Student: The target is a thiol-disulfide isomerase from Candidatus Kinetoplastibacterium, or perhaps one domain of it. The binder is an antibody Fv, a heavy and a light variable domain.

Target sequence: MILTPDKKIELLKNNDNSFLIACLCAEWCGICREYKSKFHELSEKMTEHYFYWIDVEENIDLINDEDITDFPTILIQNRRKIFFLGPVNTNINRLIKIIGNINLNDQNISTNIPNIWEKLEKN

Starting binder: VH: EVQLVESGGGLMRPGGSLKLSCAASGFTFSKSAMSWVRQTPEKRLEWVAYIFGRSGDAYYADTEKGRFTISRDNAKNTLYLQLSSLKIEDTAMYYCVRVLLKKGLFKYWGQGTSVTVSS VL: DIKMTQSPSSMYASLGERVTFTCKASQDVKLLVSWFQQRPGKSPKTLIYRNTRLADGVPSRFSGSGSGQDYSLTISSLEYEDMGVYFCLQIGDDPQTFGGGTKLELK

Folding the sequences together gives this model.
Amino acid sequence: MILTPDKKIELLKNNDNSFLIACLCAEWCGICREYKSKFHELSEKMTEHYFYWIDVEENIDLINDEDITDFPTILIQNRRKIFFLGPVNTNINRLIKIIGNINLNDQNISTNIPNIWEKLEKN
Amino acid sequence: EVQLVESGGGLMRPGGSLKLSCAASGFTFSKSAMSWVRQTPEKRLEWVAYIFGRSGDAYYADTEKGRFTISRDNAKNTLYLQLSSLKIEDTAMYYCVRVLLKKGLFKYWGQGTSVTVSS
Amino acid sequence: DIKMTQSPSSMYASLGERVTFTCKASQDVKLLVSWFQQRPGKSPKTLIYRNTRLADGVPSRFSGSGSGQDYSLTISSLEYEDMGVYFCLQIGDDPQTFGGGTKLELK
């Protein structure tokens, strides 16, 4: 399910097996505009997960400049830990494989990025 | 201090090839998007290409039509622009630029290297 | 390709004057406009990004405004070091395109 500002309350109903899958991108980037439709289509197929499109300029305090190296960049988390943070190519099958390989026992990824789950709940 | 030093420019005839280099220091090169921008003798600025930090995916202005290749060597902190099938219209000062990707900001510019194409 | 039109090609102003540069896009560029200064013999320097945001180290006398197709850069009080050529850039659509520039000279 794709998240919008109007759907942020739905995150409160999640269990540990439902992930927040965020795509960090910028509207100025043509690759981001191309990937957005693929990301949205995937969100309609993987309804057990929450997909969130984040324009990094609209959320400038969310992520330090040096933590974004490429577009698209994917962040996957539950309420407790971050399972993936890194660039992906525009082939949506890469993201599908990443999601399918998540192990809930994996170690949390250390990052300067604030907990996006908490940020969405506060708004 | 961010430093970007371009080199490899010169005088060329039409149809020739040339490889420009940009040595980078003062930042984590492998995490930074980079770009080439050129300035014609008429002082017009033209975006040429950009390249992402980790993926190395590259994007080009339409006028290049496969004649130019941007690349990077993250181990050497060096950005490249391969110019092929040179035309007189490619005469310009070529600038290496560090782009702050989050902002789409062409923040740091080198001093440029000059390419002249004449018959 | 989006065409960015800057006119006039040059202008004259006195120290302390308010100076405004204009840039017109051939279509809506959704506020994704940057402004650059190039002093004689120097590389371009970014002043403003995303229409209104001041780049680090740029004096507060510079500001940007506009929307849709019409954008402006303003120097609130001209200083001697502000002489040079000013360029706009749109990044709202590919390929990214610059305006032709406006040269600012001291009266």

Where does the binder sit?

Tutor: It sits over the Trp28-Cys29-Gly30-Ile31 stretch, which includes the first cysteine of the active-site motif, and over nearby loops: Val56 to Glu58, Ile63 to Pro72 and Pro87 to Thr90. The site mixes exposed hydrophobic residues with acidic ones such as Glu57 and Asp65. I write H: for heavy-chain residues and L: for light-chain ones, numbered straight along each chain; the target's residues have no prefix. Structures and outcomes here are all computed, so treat every effect on binding as a model's reasonable guess, not a measurement.

Student: First design: H:Ser55Asn, in the second heavy loop, CDR-H2. What happens?

Tutor: Predicted binding is essentially unchanged, so the baseline stays as it is. H:Ser55 hydrogen-bonds to the target's Asp70 through both its backbone and its side chain. H:Asn55 keeps the backbone bond and rests against Asp70 and Pro87, but loses the side-chain bond. H:Arg54 also lets go of Thr69. Gains and losses probably offset each other.

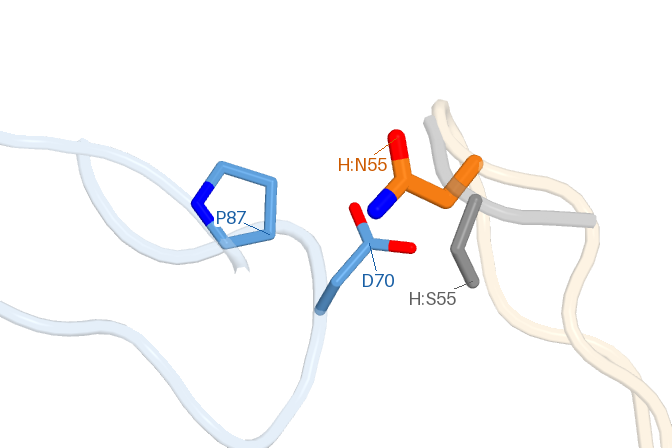
Close-up of H:Ser55Asn, with the old side chain gray, the new one orange and the target's Asp70 and Pro87 blue. Only one of the repeated predictions is pictured each time, with dashes for its possible hydrogen bonds; the discussion ignores those that don't recur across predictions.

Student: Next, H:Gly53Tyr, also in CDR-H2. Glycine has no side chain, so what does a large aromatic one do?

Tutor: This design is less likely to bind, by the model, and the baseline is kept. H:Gly53 shares a backbone-to-backbone hydrogen bond with the target's Thr69. H:Tyr53 can't be placed reliably, so its own contacts are unknown. A likely reason is bulk: a large ring may not fit where the loop lies this close.

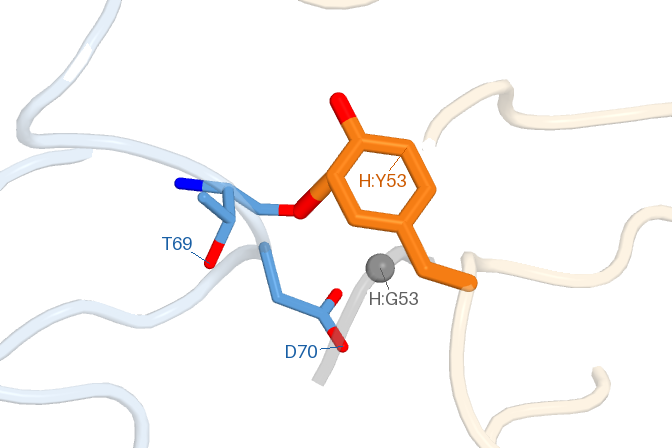
Close-up of H:Gly53Tyr beside the target's Thr69 and Asp70.

Student: And H:Phe52Tyr, one position earlier in CDR-H2? It adds only a hydroxyl.

Tutor: The calculation disfavors it, and the baseline doesn't move. H:Phe52 lies against the target's Asp70 and Phe71. The position of H:Tyr52 is uncertain, so no replacement contact can be named. Perhaps the added polar group suits this partly hydrophobic spot poorly.

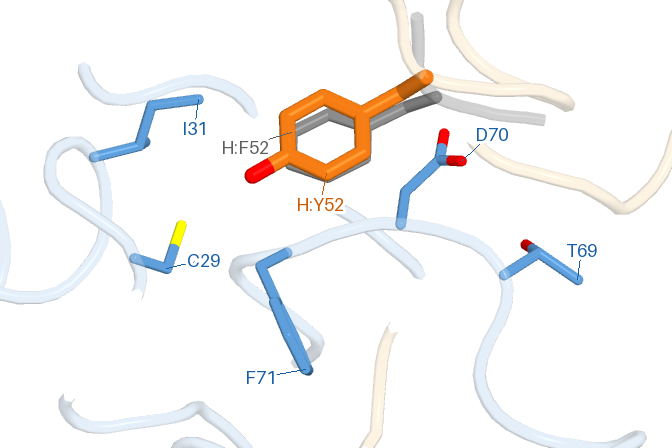
Close-up of H:Phe52Tyr, with the target's Cys29, Ile31, Thr69, Asp70 and Phe71.

Student: Now two swaps in the third heavy loop, CDR-H3: H:Lys102Gly and H:Gly104Ser.

Tutor: Predicted binding is reduced, and the pair is dropped. H:Lys102 does a lot in the baseline: it forms a salt bridge with the target's Asp65, bonds to the backbone of Ile60 and Ile63, and rests against Val56 and Ile60. H:Gly104 only grazes Trp28. Neither new residue is placed with confidence. Glycine can't supply lysine's charge or reach, which may explain the drop, but the two swaps aren't tested apart.

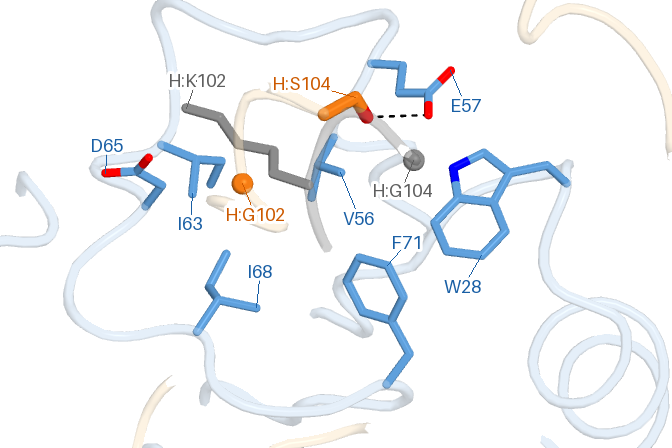
Close-up of H:Lys102Gly and H:Gly104Ser, with the target's Trp28, Val56, Glu57, Ile63, Asp65, Ile68 and Phe71.

Student: What about H:Arg54Ser in CDR-H2, trading a long charged side chain for a small polar one?

Tutor: It comes out level with the baseline, by the model, and isn't carried forward. H:Arg54 touches the target's Thr69, and its backbone bonds to Asp70. H:Ser54 keeps that backbone bond, and its side chain bonds to Thr69 and Asp70. The new polar contacts may simply make up for the lost arginine contact.

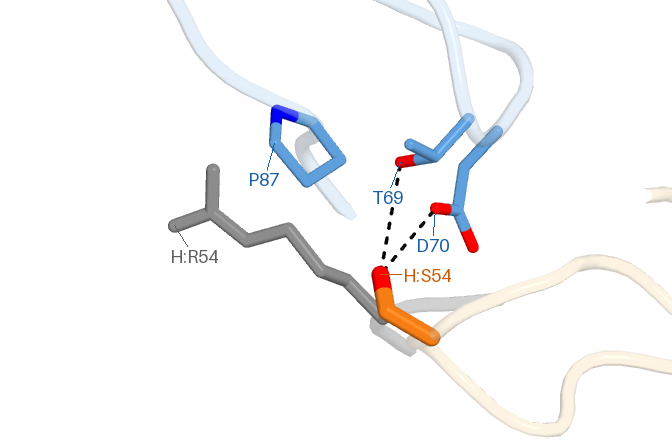
Close-up of H:Arg54Ser, with the target's Thr69, Asp70 and Pro87.

Student: Then one swap on each chain: H:Leu101Val in CDR-H3 and L:Arg50His in CDR-L2.

Tutor: The pair is less likely to bind, by the model, so the baseline holds. H:Leu101 touches the target's Trp28, Ile68, Thr69, Asp70 and Phe71, and its backbone bonds to Trp28. L:Arg50 forms salt bridges with Asp55 and Glu57. Both replacements are poorly resolved, and nothing here shows which swap costs more.

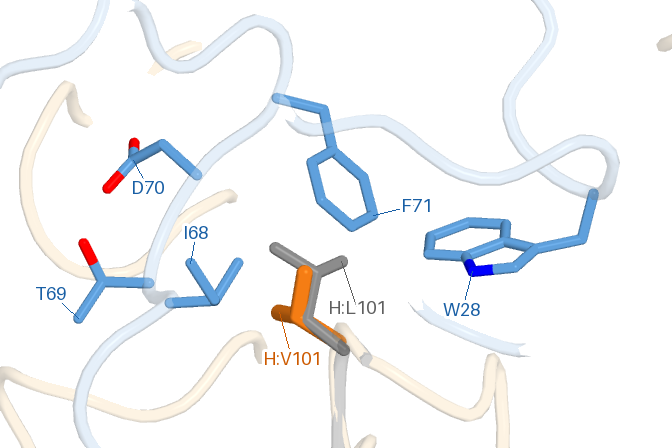
Close-up of H:Leu101Val, with the target's Trp28, Ile68, Thr69, Asp70 and Phe71.

Student: Another pair: H:Arg54Leu in CDR-H2 with H:Lys102Arg in CDR-H3.

Tutor: Predicted binding is improved, and this design becomes the baseline. H:Leu54 keeps the backbone bond to the target's Asp70 and exchanges Thr69 for Pro87, a hydrophobic neighbor. H:Arg102 keeps the salt bridge with Asp65, bonds to the backbone of Val56 and Ile63, and adds contact with Glu57. Arginine's extra bonding capacity may help, but the gain belongs to the pair.

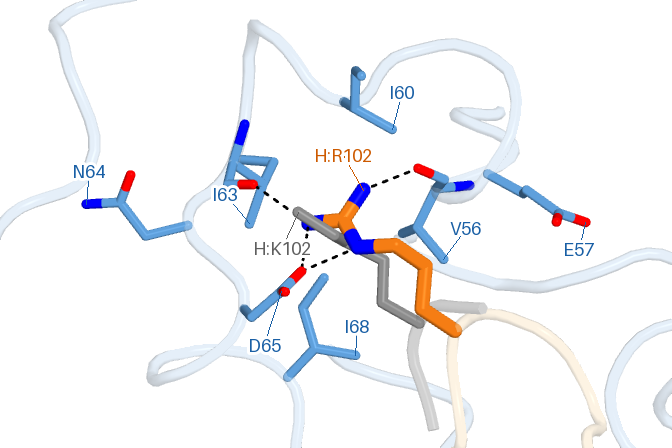
Close-up of H:Lys102Arg, with the target's Val56, Glu57, Ile60, Ile63, Asn64, Asp65 and Ile68.

Student: On that new baseline, L:Arg50Ile in CDR-L2, alone this time?

Tutor: The calculation strongly disfavors it, and the baseline stays put. L:Arg50 rests against the target's Glu57 and pairs with its charge. L:Ile50 has no dependable position, and isoleucine carries no charge to answer the glutamate. Losing that charge pairing is the likely cost.

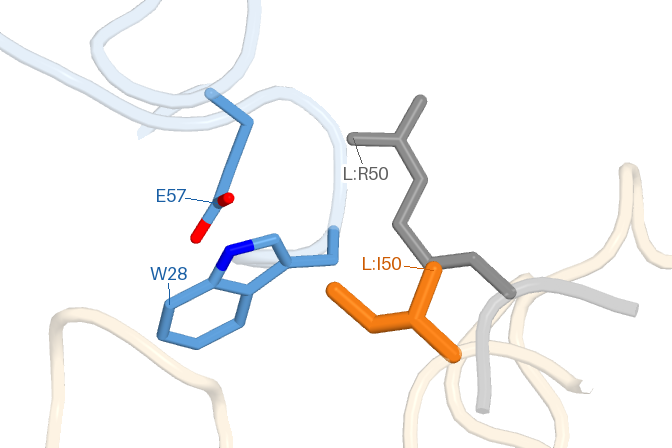
Close-up of L:Arg50Ile, with the target's Trp28 and Glu57.

Student: Four swaps together now: H:Gly53Arg and H:Asp57Tyr in CDR-H2, H:Arg102Met in CDR-H3, and L:Asp93Trp in CDR-L3.

Tutor: This design is far less likely to bind, by the model, and is set aside. H:Arg102 gives up the most visible contacts, including its salt bridge with the target's Asp65, which uncharged methionine can't replace. The other three original residues only graze the target: H:Gly53 at Thr69 and Asp70, H:Asp57 at Asn89, and L:Asp93 at Arg33. No new side chain is confidently placed, and the blame can't be divided.

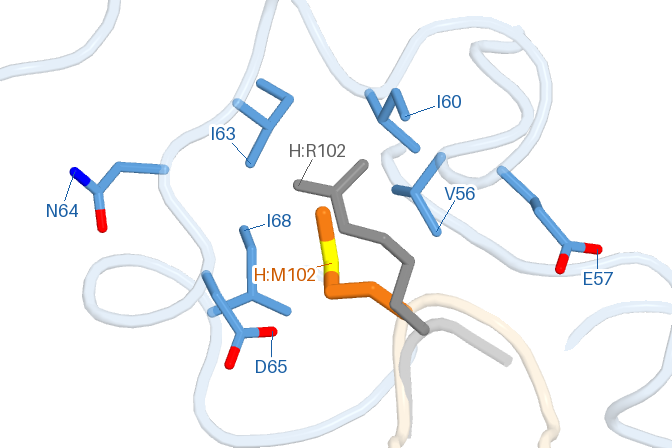
Close-up of H:Arg102Met, with the target's Val56, Glu57, Ile60, Ile63, Asn64, Asp65 and Ile68.

Student: L:Asp93Arg, in CDR-L3, puts a positive charge near the target's Arg33. What comes of it?

Tutor: The calculation favors it, and it joins the baseline. The contacts don't explain why: both L:Asp93 and L:Arg93 only graze Arg33, and like charges should repel. Elsewhere H:Arg102 gains contact with Ile68, but that is a small change to rest an explanation on.

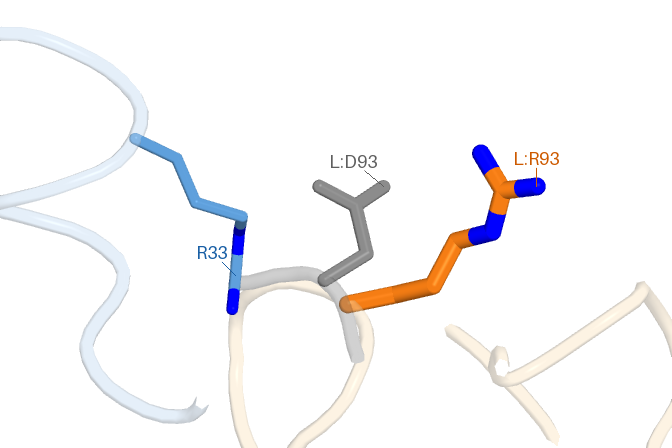
Close-up of L:Asp93Arg beside the target's Arg33.

Student: Four more at once: H:Gly53Met and H:Leu54Tyr in CDR-H2, L:Leu32Phe in CDR-L1, and L:Arg50Tyr in CDR-L2.

Tutor: Predicted binding is sharply reduced, and none of the four is kept. The baseline has H:Gly53 bonded backbone to backbone with the target's Thr69, H:Leu54 against Pro87, L:Leu32 against Glu27 and Trp28, and L:Arg50 in salt bridges with Glu57 and Glu58. All four replacements lack a trustworthy position. Tyrosine can't restore arginine's positive charge, a plausible part of the loss, though no single swap is isolated.

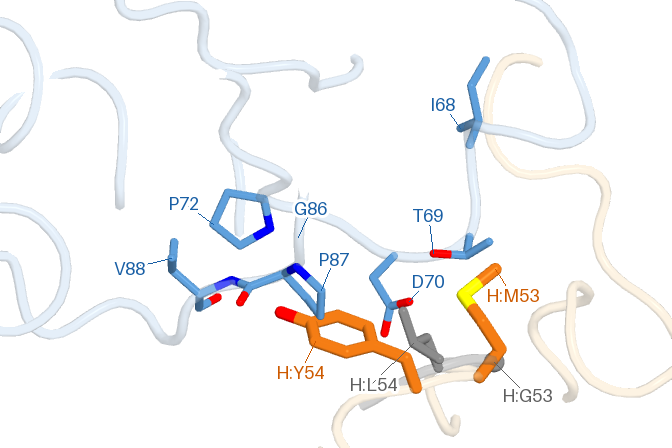
Close-up of H:Leu54Tyr and H:Gly53Met, laid onto the earlier design's pose, with the target's Ile68, Thr69, Asp70, Pro72, Gly86, Pro87 and Val88.

Student: And this set: H:Val99Arg and H:Leu101Val in CDR-H3, with L:Ile91Leu and L:Gln96Pro in CDR-L3?

Tutor: The set is more likely to bind, by the model, and becomes the baseline. The binder shifts on the target. H:Arg99 now lies against Trp28, which H:Val99 doesn't reach. H:Val101 keeps only Trp28 and Phe71 of the contacts leucine made, and L:Leu91 merely grazes Trp28. L:Pro96, like L:Gln96, has no lasting contact. Meanwhile H:Phe52 gains Cys29 and Ile31, and H:Tyr50 gains Ile31. Those hydrophobic gains may outweigh the losses, but the credit stays with the group.

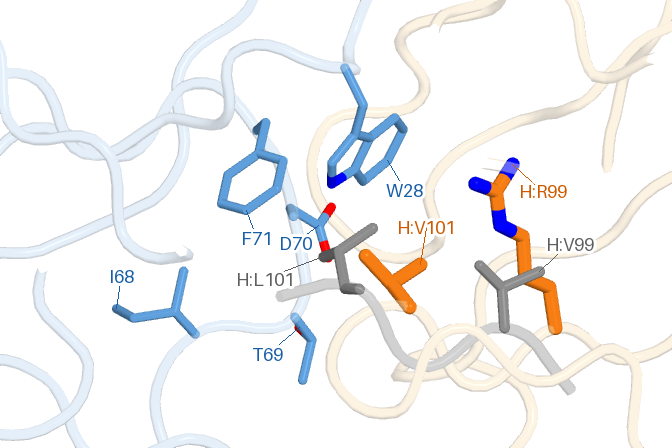
Close-up of H:Leu101Val and H:Val99Arg, with the target's Trp28, Ile68, Thr69, Asp70 and Phe71.

Student: Next, H:Asp57Asn in CDR-H2, an acid exchanged for its neutral amide.

Tutor: Predicted binding is improved, and the swap is carried forward. H:Asp57 touches the target's Ile31 and Asn89. H:Asn57 stays on Ile31, and its side chain bonds to the backbone of Phe71 and Val88. An uncharged amide probably suits this spot better than an acid. H:Arg102 loses its salt bridge with Asp65 but bonds to the backbone of Ile68.

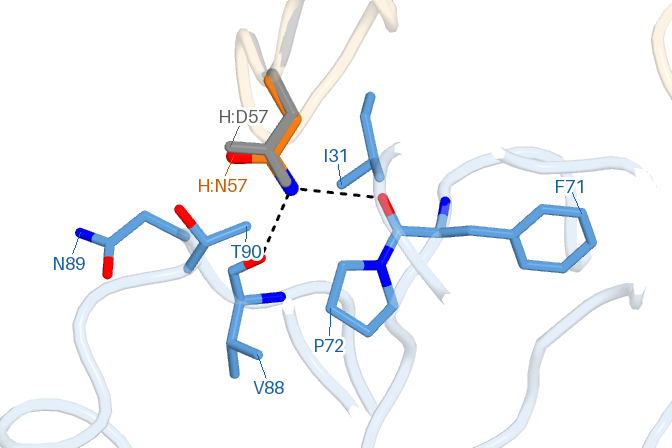
Close-up of H:Asp57Asn, with the target's Ile31, Phe71, Pro72, Val88, Asn89 and Thr90.

Student: L:Asp94Val in CDR-L3 also removes an acid. Does it behave the same way?

Tutor: No, it is far less likely to bind, by the model, and the baseline keeps its aspartate. L:Asp94 bonds through its backbone to the target's Trp28 and Arg33, and through its side chain to the backbone of Gly30. L:Val94 touches Trp28, Gly30 and Arg33 but makes none of those bonds. Valine's side chain can't hydrogen-bond, a likely part of the cost. New contacts from H:Tyr50 to Trp28, Cys29 and Gly30 don't make up for it.

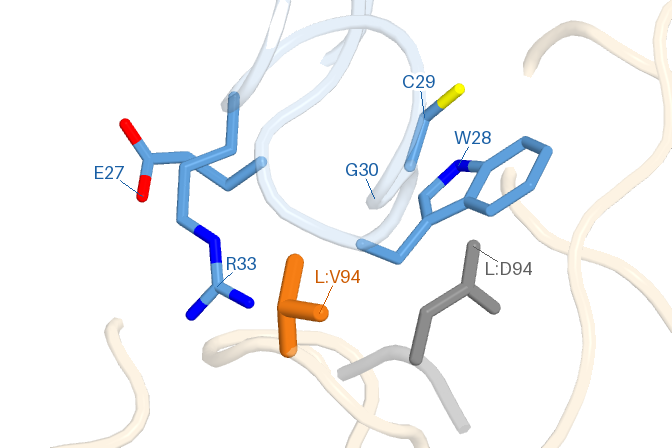
Close-up of L:Asp94Val, with the target's Glu27, Trp28, Cys29, Gly30 and Arg33.

Student: H:Ser55Asn comes up again, on a baseline that has changed. Is the answer different?

Tutor: The calculation again sees no real difference, and serine stays. H:Asn55 keeps its backbone bond to the target's Asp70, touches Pro87 and Val88, and bonds through its side chain to the backbone of Phe71 and Val88. It gives up serine's side-chain bond to Asp70. On the light chain, a salt bridge to Glu27 passes from L:Lys30 to L:Arg93. More contacts don't have to mean stronger predicted binding.

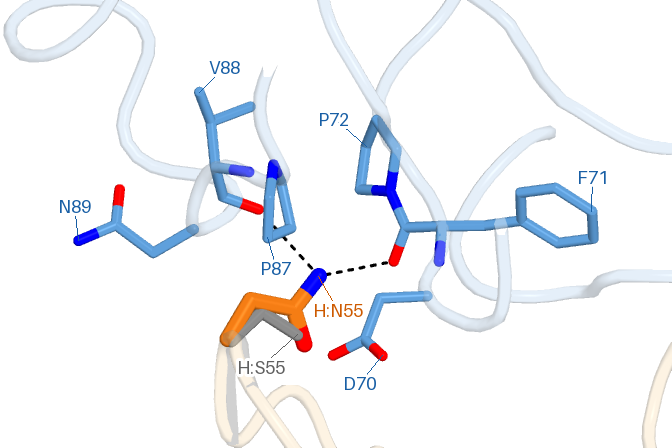
Close-up of H:Ser55Asn on the later baseline, with the target's Asp70, Phe71, Pro72, Pro87, Val88 and Asn89.

Student: And H:Gly53Phe, in CDR-H2?

Tutor: Predicted binding falls steeply, so glycine remains. Here the new residue is placed: H:Phe53 rests against the target's Thr69, and its backbone bonds to Asp70. But H:Asn57 loses Ile31, H:Val101 leaves Trp28 for Thr69 and Phe71, and H:Arg102 loses its bond to the backbone of Asp65. The bulky ring probably disturbs its neighbors more than it helps.

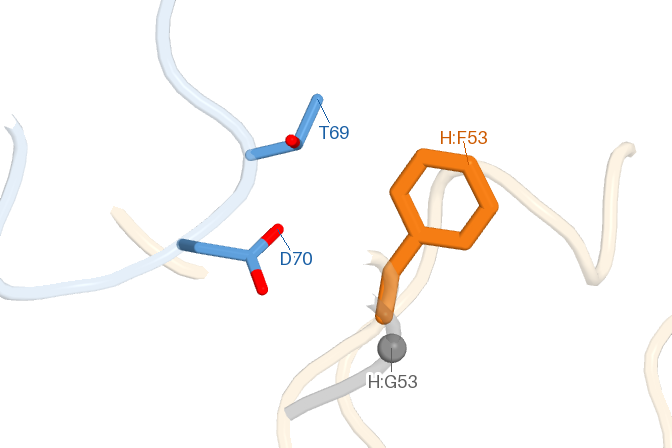
Close-up of H:Gly53Phe beside the target's Thr69 and Asp70.

Student: Which design is best overall?

Tutor: The one completed by H:Asp57Asn. By the model it is far more likely to bind than the start. It carries H:Arg54Leu, H:Asp57Asn, H:Val99Arg, H:Leu101Val, H:Lys102Arg, L:Ile91Leu, L:Asp93Arg and L:Gln96Pro.

Final binder: VH: EVQLVESGGGLMRPGGSLKLSCAASGFTFSKSAMSWVRQTPEKRLEWVAYIFGLSGNAYYADTEKGRFTISRDNAKNTLYLQLSSLKIEDTAMYYCVRRLVRKGLFKYWGQGTSVTVSS VL: DIKMTQSPSSMYASLGERVTFTCKASQDVKLLVSWFQQRPGKSPKTLIYRNTRLADGVPSRFSGSGSGQDYSLTISSLEYEDMGVYFCLQLGRDPPTFGGGTKLELK

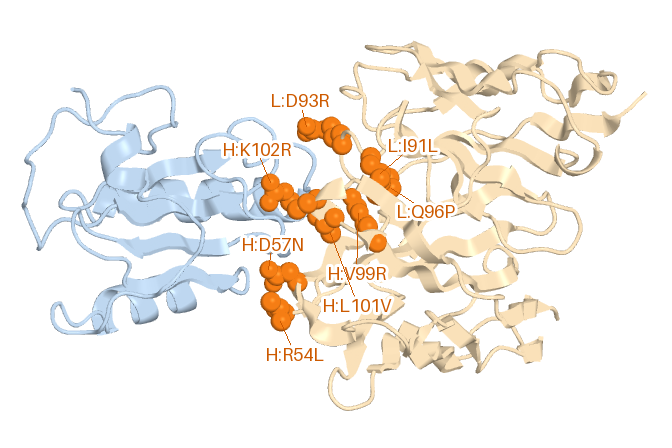
The whole final complex, with the target pale blue, the binder pale orange and the side chains that differ from the start as orange spheres.

Student: So what does this target want from a binder?

Tutor: The predictions favor a close-fitting CDR-H2. Keep glycine at H:53, since every larger residue tried there goes with a worse result, twice as the only swap. Keep phenylalanine at H:52, against the target's Ile31 and Phe71; tyrosine is disfavored. A neutral, hydrogen-bonding asparagine suits H:57, while H:55 accepts serine or asparagine equally. Leucine at H:54 sits well by Pro87, though its benefit is only seen alongside H:Lys102Arg.

Near the acidic patch, use positive charge. L:Arg50 facing Glu57 is the clearest case: isoleucine alone is heavily disfavored, and histidine and tyrosine appear only in losing groups. At H:102, a long basic residue is favored, arginine perhaps over lysine, while glycine and methionine occur only in losing combinations.

At L:94, keep the aspartate that bonds to the Trp28-to-Arg33 stretch. L:Arg93 is favored for reasons the contacts don't reveal. H:Arg99 and H:Val101 belong to a winning group, so their separate worth is unknown; H:Leu101Val also appears in a losing pair.

Avoid bulk at H:53, lost positive charge at L:50 and a nonpolar side chain at L:94.